Changing a minibinder against kinesin light chain

The target is kinesin light chain from Rotaria socialis, possibly a single domain of the protein.

Target sequence: MEEYSLAHDYLTKLTRIISDENDTRDLALVYYYQGLNFYREGNYTQSMIEYEKALAIQRKLFSEGHSDLGETLRGIGVIYDNVGKYELALEKHLECLAISEKMLSKDHVHIAEAVNNIDVCYDRMGKFEWALEYDIRALEMKQHLFPYDHPDVETNLNNIG

Starting binder sequence: SLKKRIKRFKDMLDLAKDILKFLEKFETEESKDYMKNAKKEYKKVKKAIDYLEKNGGDDITEESIKDIKKILKMFRKLFRYLLKMFGIFLN

Backbone model:
């Protein structure tokens, strides 16, 4: 709690310096961490404000997508999950997935994470049948990232079967 | 003026020092190498600022502009180490 208040103050001071130096990618990153810091404090309103600032910059910088953009979208989705707005959370996690698939190989760990978040949204919405497609996709991605003898692959095979 | 630019660099360096002390309290195995590199870069920036203050004169010249740009590049590197460690701390 006190550490998050101090982190907020330091990130604010960094924002001013980085803004003055016209470093737009680092500025988006500071806004993202400010958003995460507010999220850790439970201040979802301010967290969303900072995430939206980061998102606006990242959409301009990464018109073709980027992992930084995906992380910000995931953060926004998590806030919507926490406030019970599951359809809005799903929208953000689907966008995060689309970006991850476009910019990264289909086997990237971030894609598997986005698919898991989508599953959680469908589960909380009571739409379990729609989650199966994403369970299969997550398994296929883990098998490509960890092709043999990896514990995560064996766990997923057990879950399906 | 050069004096004004140096004052700003010293303020930025003081902030970096305070952030390093804060983040050091929450250092992990994951952030350990970032902390080492950030402290190393901090020292390089400090030395570069001290050199500019001693040898730069009163006015901005072509030589002092080169030094200013180098110091700004060093600050960018230092801030990126600090931001990476913030990410580890917040995660």
């Amino acid at each position: 709690m006190e550490e998050y208040s101090l982190a907020h103050d330091y990130l604010t001071k960094l924002t001013r310096i980085i803004s003055d130096e016209n470093d737009t990618r680092d500025l988006a990153l500071v806004y993202y961490y400010q958003g995460l810091n507010f999220y850790r404090e439970g201040n979802y309103t301010q967290s969303m404000i900072e995430y939206e600032k980061a998102l606006a910059i990242q959409r301009k910088l990464f018109s073709e997508g980027h992992s930084d953009l995906g992380e910000t979208l995931r953060g926004i989705g998590v806030i919507y999950d926490n406030v019970g707005k599951y359809e809005l959370a799903l929208e953000k996690h689907l966008e995060c997935l689309a970006i991850s698939e476009k910019m990264l190989s289909k086997d990237h760990v971030h894609i598997a994470e986005a698919v898991n978040n989508i599953d959680v949204c469908y589960d909380r919405m009571g739409k379990f049948e729609w989650a199966l497609e994403y369970d299969i996709r997550a398994l296929e991605m883990k098998q490509h990232l960890f092709p043999y003898d990896h514990p995560d692959v064996e766990t997923n095979l057990n879950n399906i079967g | 003026s050069l004096k004004k630019r140096i004052k700003r660099f010293k303020d930025m360096l003081d902030l970096a020092k305070d952030i390093l002390k804060f983040l050091e309290k929450f250092e992990t195995e994951e952030s350990k190498d970032y902390m080492k590199n950030a402290k190393k870069e901090y020292k390089k920036v400090k030395k570069a600022i001290d050199y500019l203050e001693k040898n730069g004169g009163d006015d901005i010249t072509e030589e002092s502009i080169k030094d200013i740009k180098k110091i700004l590049k060093m600050f960018r590197k230092l801030f990126r180490y600090l931001l990476k460690m913030f990410g580890i701390f917040l995660n």

All structures and binding outcomes here are computed predictions, and none has been tested by experiment.

The first design makes the changes Met12Glu + Phe79His. Met12, in the binder's first helix, rests against target Ile17, while Phe79, in its third helix, covers target Leu14 and Ile17. Predicted affinity stays about level, and the starting design remains the running best. Glu12 still touches Ile17 but brings a negative charge near target Glu21, and His79 keeps only Leu14. Binder Arg8 also stops packing against target Asp20. These look like drawbacks, yet together they have little effect.

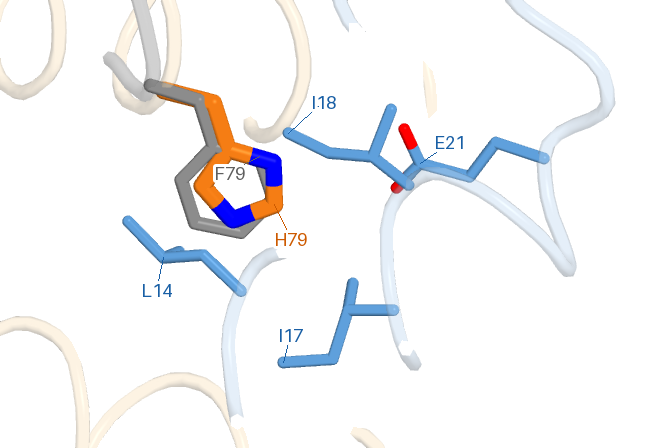
Phe79His beside target Leu14, Ile17, Ile18 and Glu21, with the old side chain in gray, the new one in orange and target residues in blue. Only one of the repeated predictions is pictured each time, with dashes for its possible hydrogen bonds; only those that persist from model to model count as bonds in the text.

The next design tries Asn91Glu at the binder's C-terminal tip, where the asparagine only grazes target Arg40. The modelled interaction is essentially unchanged, so the change is left behind. Glu91 makes a backbone hydrogen bond to Arg40, while binder Arg8 again loses its packing on target Asp20. An acid near an arginine looks attractive, but no salt bridge appears, perhaps because a chain end is too mobile to hold one.

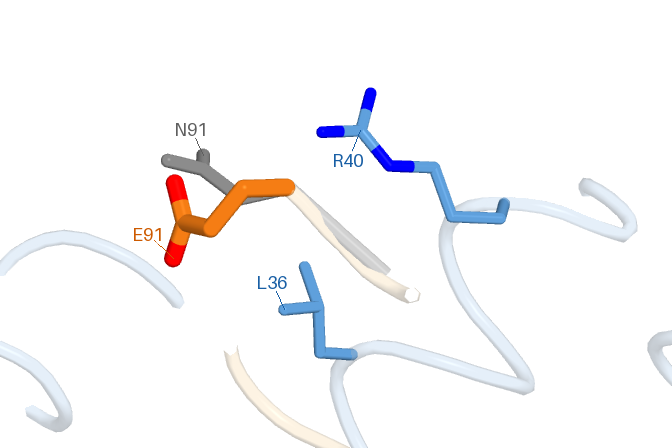
Asn91Glu with target Leu36 and Arg40.

Phe89Trp alters the end of the binder's third helix, where the phenylalanine lies against target Glu3 and Tyr4. The modelled interface improves, and this design becomes the running best. Trp89 keeps both neighbours and also reaches target Ala7. Alanine's small side chain leaves room on a helix surface, and the larger indole ring probably fills that room and buries more nonpolar area.

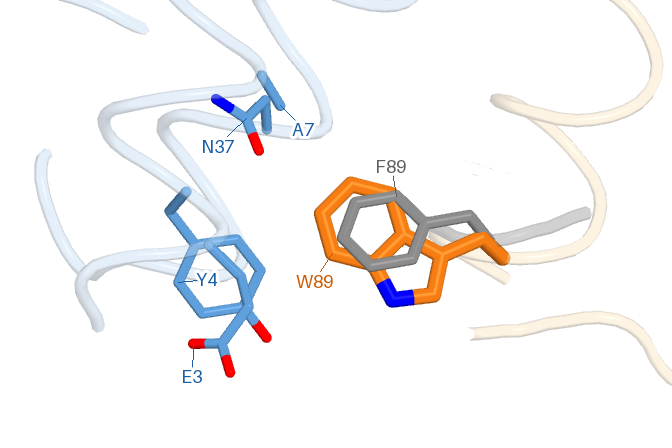
Phe89Trp with target Glu3, Tyr4, Ala7 and Asn37.

Arg8Lys + Asp18Ser changes the binder's first helix. In the running best, Arg8 forms salt bridges with target Asp20 and Glu21, and Asp18 leans on target Tyr10. The design is predicted to bind about as tightly as before and is not adopted. Lys8 holds on to Asp20 but not Glu21, and Ser18 still meets Tyr10. The Glu21 bridge may be worth little here, as is common for ion pairs exposed to water.

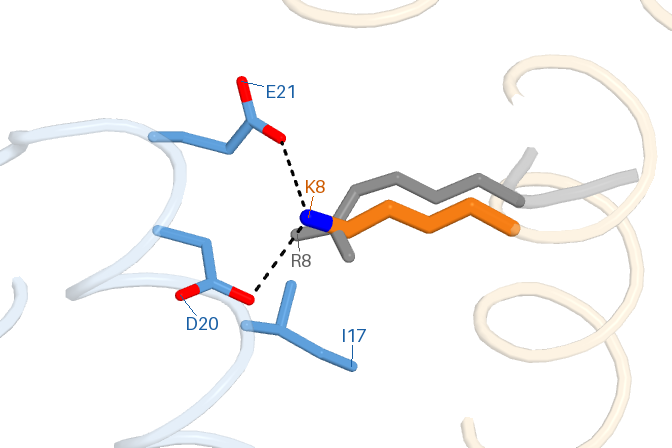
Arg8Lys with target Ile17, Asp20 and Glu21.

Ile65Ala + Leu83Phe follows, both in the binder's third helix. Ile65 has no lasting contact with the target, whereas Leu83 sits against target Val30 and Tyr33. Predicted affinity rises, and both changes enter the running best. Phe83 spreads across target Asp26, Leu29, Val30 and Tyr33, while Ala65 stays out of contact. Nearby, binder Phe79 gains target Ile18 and binder Leu90 packs against target Arg40, although binder Phe86 loses target Ala7 and binder Arg80 approaches the like-charged target Arg25. A broad ring on this largely hydrophobic patch is the likelier source of the gain, but the two changes are not tested separately.

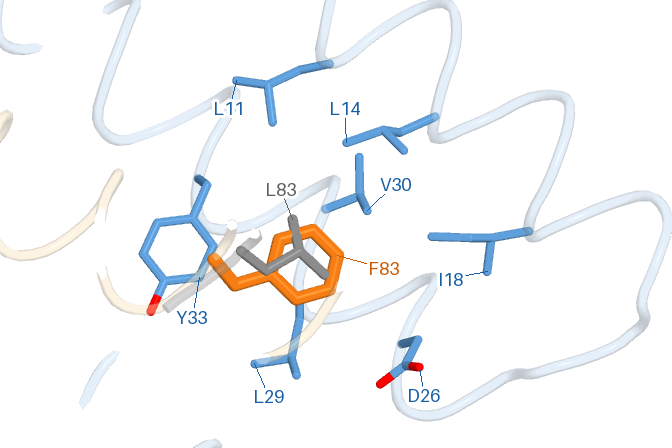
Leu83Phe with target residues including Asp26, Leu29, Val30 and Tyr33.

Next comes Phe79Val + Leu90Tyr. Binder Phe79 now covers target Leu14, Ile17 and Ile18. Binder Leu90 nestles among target Tyr4, Leu36, Asn37 and Arg40, and shares a backbone hydrogen bond with Arg40. The modelled interface deteriorates sharply, and the running best stands. The binder can no longer be placed with confidence, so there are no new contacts to read. Valine may be too short to reach across its patch, or tyrosine too long and polar for the leucine's niche, or both.

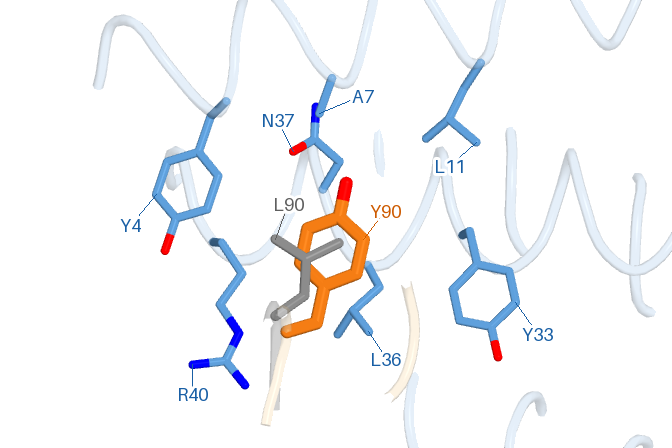
Leu90Tyr with target residues including Tyr4, Tyr33, Leu36, Asn37 and Arg40.

Ile19Thr + Leu90Ser puts small polar side chains at two hydrophobic binder positions. Ile19, in the first helix, touches target Tyr10 and Leu14, and Leu90 occupies the niche just described. This pair is expected to reduce affinity greatly and is dropped. Again no reliable bound arrangement emerges. Both changes remove nonpolar surface and add a hydroxyl that is costly to bury without a partner, so either could be responsible.

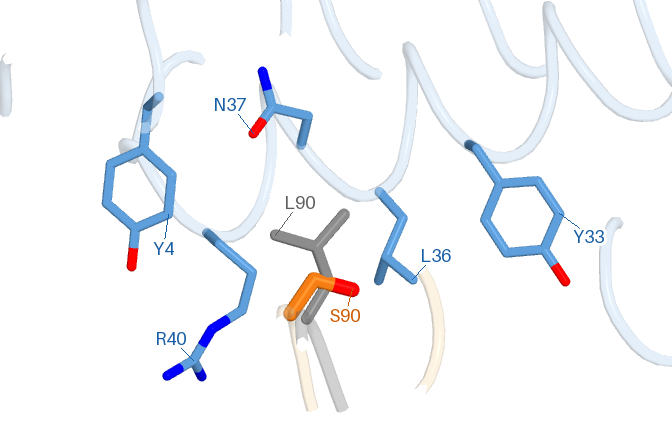
Leu90Ser, overlaid on the earlier design's pose, with target Tyr4, Tyr33, Leu36, Asn37 and Arg40.

Asp18Asn + Leu90Phe neutralizes the binder residue that leans on target Tyr10 and replaces the leucine beside target Tyr4, Leu36, Asn37 and Arg40 with a ring. The modelled interaction gets much weaker, and neither change is kept. Asn18 still touches Tyr10. Phe90 retains most of the leucine's contacts, including the backbone hydrogen bond, but trades Tyr4 for target Tyr33, and binder Phe79 slips off target Ile18. Larger, smaller and aromatic replacements at position 90 have now all accompanied a large predicted loss. That suggests the site needs leucine's particular shape, though each replacement comes with a second change.

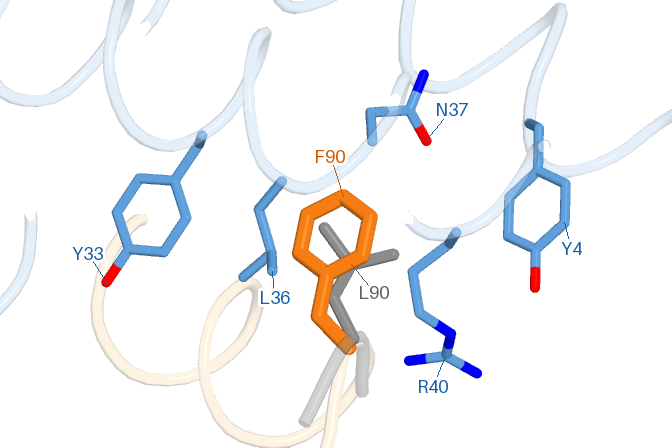
Leu90Phe with target Tyr4, Tyr33, Leu36, Asn37 and Arg40.

Phe83Leu + Trp89Phe restores two starting residues while leaving binder Ala65 in place. Phe83 spans target Asp26, Leu29, Val30 and Tyr33, and Trp89 covers target Glu3, Tyr4 and Ala7. Predicted affinity falls, so the larger residues stay. Leu83 gives up Asp26 and Phe89 gives up Ala7, while neighbouring contacts shift, with binder Phe86 returning to Ala7 and binder Phe79 leaving target Ile18. The result fits the idea that the bigger rings fill the interface better, and Ala65 without them does not preserve the gain.

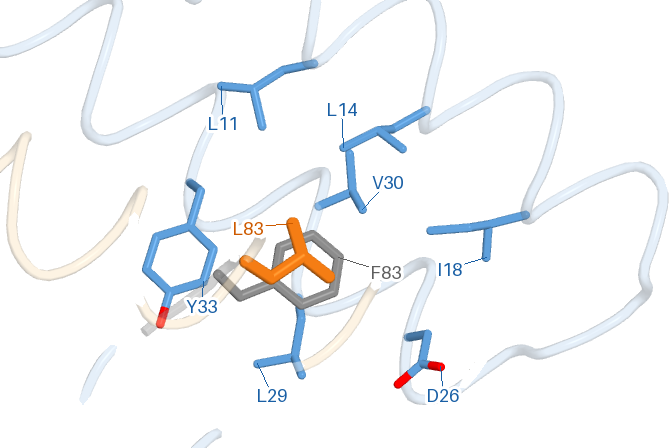
Phe83Leu with target residues including Asp26, Leu29, Val30 and Tyr33.

Met12Tyr + Phe79Arg revisits binder Met12, which rests on target Ile17, and binder Phe79, which covers target Leu14, Ile17 and Ile18. The design is predicted to bind more tightly, and both changes join the running best. Tyr12 stays on Ile17. Arg79 lets go of Leu14 and Ile17, packs against Ile18 and target Asp26, and forms salt bridges with target Glu21, Asp23 and Asp26. Position 79 lies where a hydrophobic patch meets an acidic cluster. Arginine probably suits that boundary because its carbon chain can lie on the patch while its charged tip reaches the acids, although Tyr12 may share the credit.

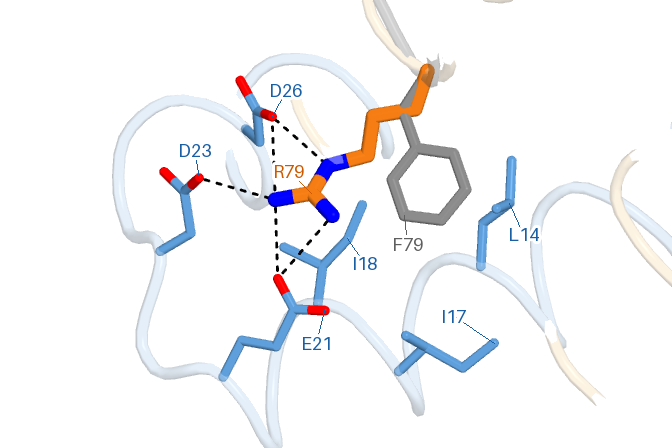
Phe79Arg with target Leu14, Ile17, Ile18, Glu21, Asp23 and Asp26.

Arg79His then changes only the binder residue that bridges target Glu21, Asp23 and Asp26. The modelled interaction gets weaker, and arginine is retained. His79 still touches target Ile18 and makes a hydrogen bond to Asp26, but the salt bridges from this position vanish. Binder Arg5 pairs with Glu21 instead, and binder Leu15 loses target Tyr10. Because Tyr12 is present in both designs, this comparison shows that arginine itself is preferred to histidine, presumably because histidine is shorter and mostly uncharged at neutral pH.

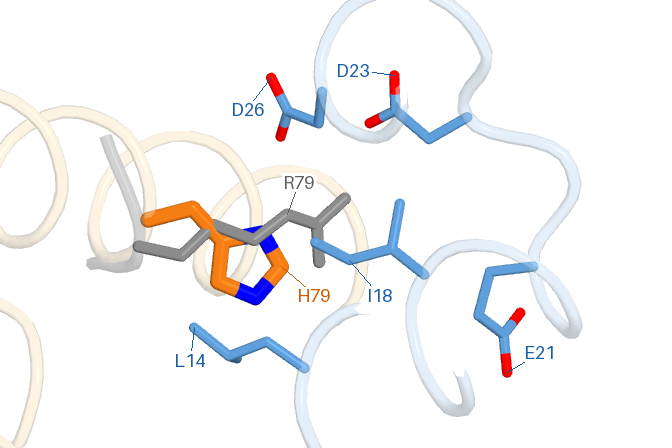
Arg79His with target Leu14, Ile18, Glu21, Asp23 and Asp26.

Phe26Tyr adds a hydroxyl to a ring in the binder's first helix that lies against target Glu3. Predicted affinity hardly moves, and the running best keeps phenylalanine. Tyr26 only brushes Glu3 and makes no hydrogen bond to it. This position seems to lie at the rim of the interface, where a looser contact costs little.

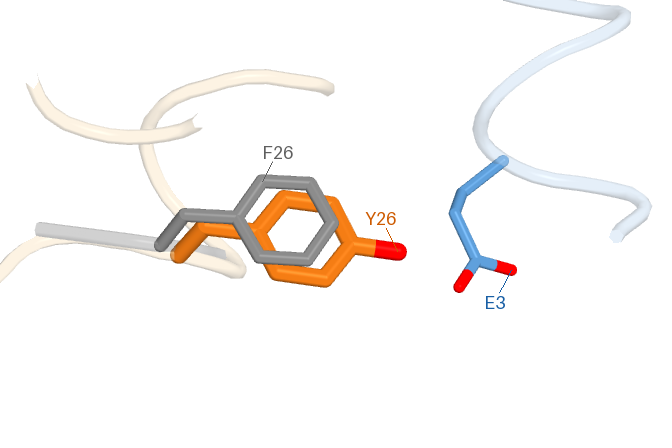
Phe26Tyr with target Glu3.

In Ile19Pro + Asn91Ile, the binder residues replaced are the isoleucine against target Tyr10 and Leu14 and the terminal asparagine, which lightly touches target Leu36, Arg40 and Arg74. The modelled interface deteriorates badly, and the design is set aside. Ile91 remains on the fringe, while Pro19 keeps Tyr10 but loses Leu14. Its neighbours are disturbed too: binder Leu15 leaves Leu14, and binder Asp18 and Phe22 leave Tyr10. Proline cannot donate the backbone hydrogen bond a helix needs, so distortion of the first helix is the more plausible cause, though Ile91 cannot be ruled out.

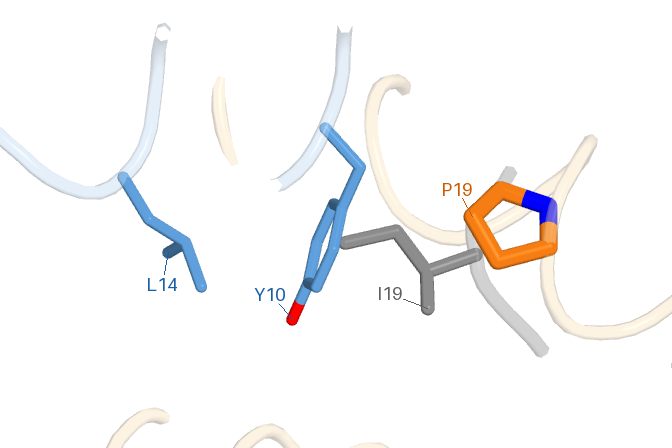
Ile19Pro with target Tyr10 and Leu14.

Arg76Lys exchanges one positive side chain for another in the binder's third helix, where the arginine forms a salt bridge with target Asp23. The modelled interaction is about as strong as before, and the running best is unchanged. Lys76 keeps the bridge, although binder Leu72 loses touch with target Glu21. Either basic residue appears able to serve here.

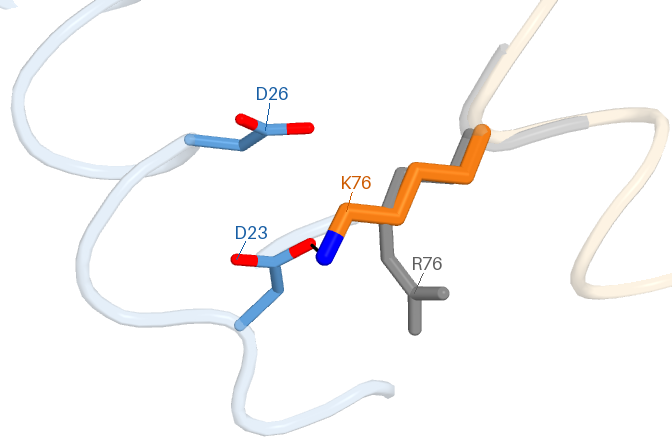
Arg76Lys with target Asp23 and Asp26.

Leu15His + Phe22Met alters the contact face of the binder's first helix. Leu15 lies against target Tyr10, Lys13 and Leu14, and Phe22 against target Glu3, Leu6, Ala7 and Tyr10. The design is predicted to bind far more weakly and is not carried forward. His15 leaves Tyr10 and Leu14 and sits by target Lys13, Arg16 and Ile17, while Met22 keeps only Leu6 and Tyr10. Binder Asp18 and Ile19 now meet Lys13, and binder Arg79 loses its bridge to target Glu21. The helix seems to slide out of place when a polar ring replaces leucine and a flexible chain replaces phenylalanine, but the share of each change is unknown.

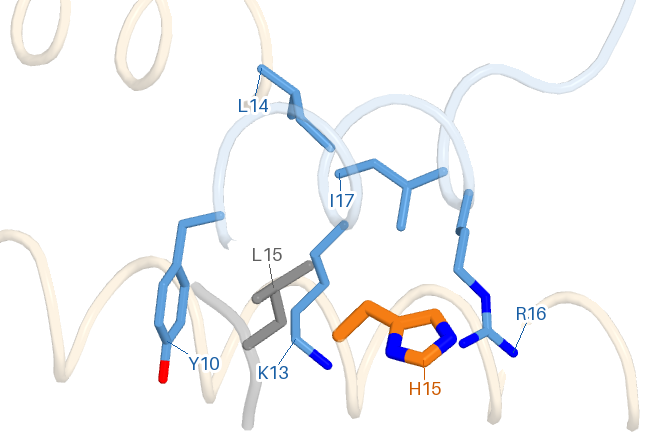
Leu15His with target Tyr10, Lys13, Leu14, Arg16 and Ile17.

The best design overall carries Met12Tyr + Ile65Ala + Phe79Arg + Leu83Phe + Phe89Trp. Its interface is modelled with confidence, and it is predicted to bind far more tightly than the starting design.

Final binder sequence: SLKKRIKRFKDYLDLAKDILKFLEKFETEESKDYMKNAKKEYKKVKKAIDYLEKNGGDDITEESAKDIKKILKMFRKLRRYLFKMFGIWLN

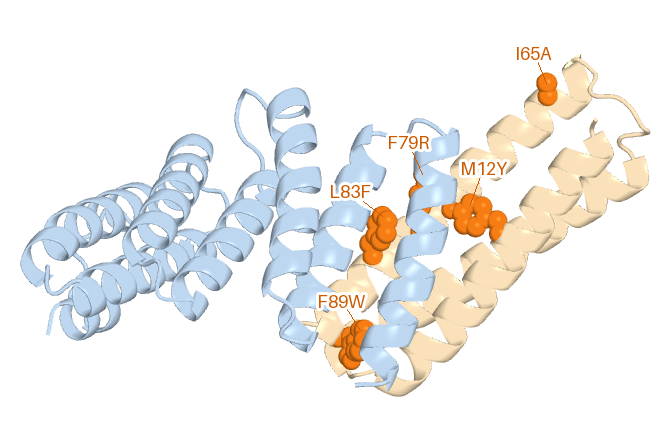
The whole final complex, with the target in pale blue, the binder in pale orange and side chains that differ from the start as orange spheres.

Against this target, the predictions favor a hydrophobic face built from two helices, with positive charge along one edge. On the binder's first helix, they favor keeping Leu15, Ile19 and Phe22 over the target surface around Tyr10 and Leu14. On the third, they favor tryptophan at 89 over target Glu3, Tyr4 and Ala7, probably phenylalanine at 83 against target Leu29, Val30 and Tyr33, and leucine at 90 among target Tyr4, Leu36, Asn37 and Arg40. The target's acidic Glu21, Asp23 and Asp26 are best met by arginine at binder position 79, with either arginine or lysine at 76. Binder positions 8, 26 and 91 tolerate the conservative or polar swaps tried, without benefit. The changes to avoid, judging from designs that pair them with others, are proline within the first helix, polar or smaller residues at 15, 19 and 22, and replacing Leu90, even with another hydrophobic residue.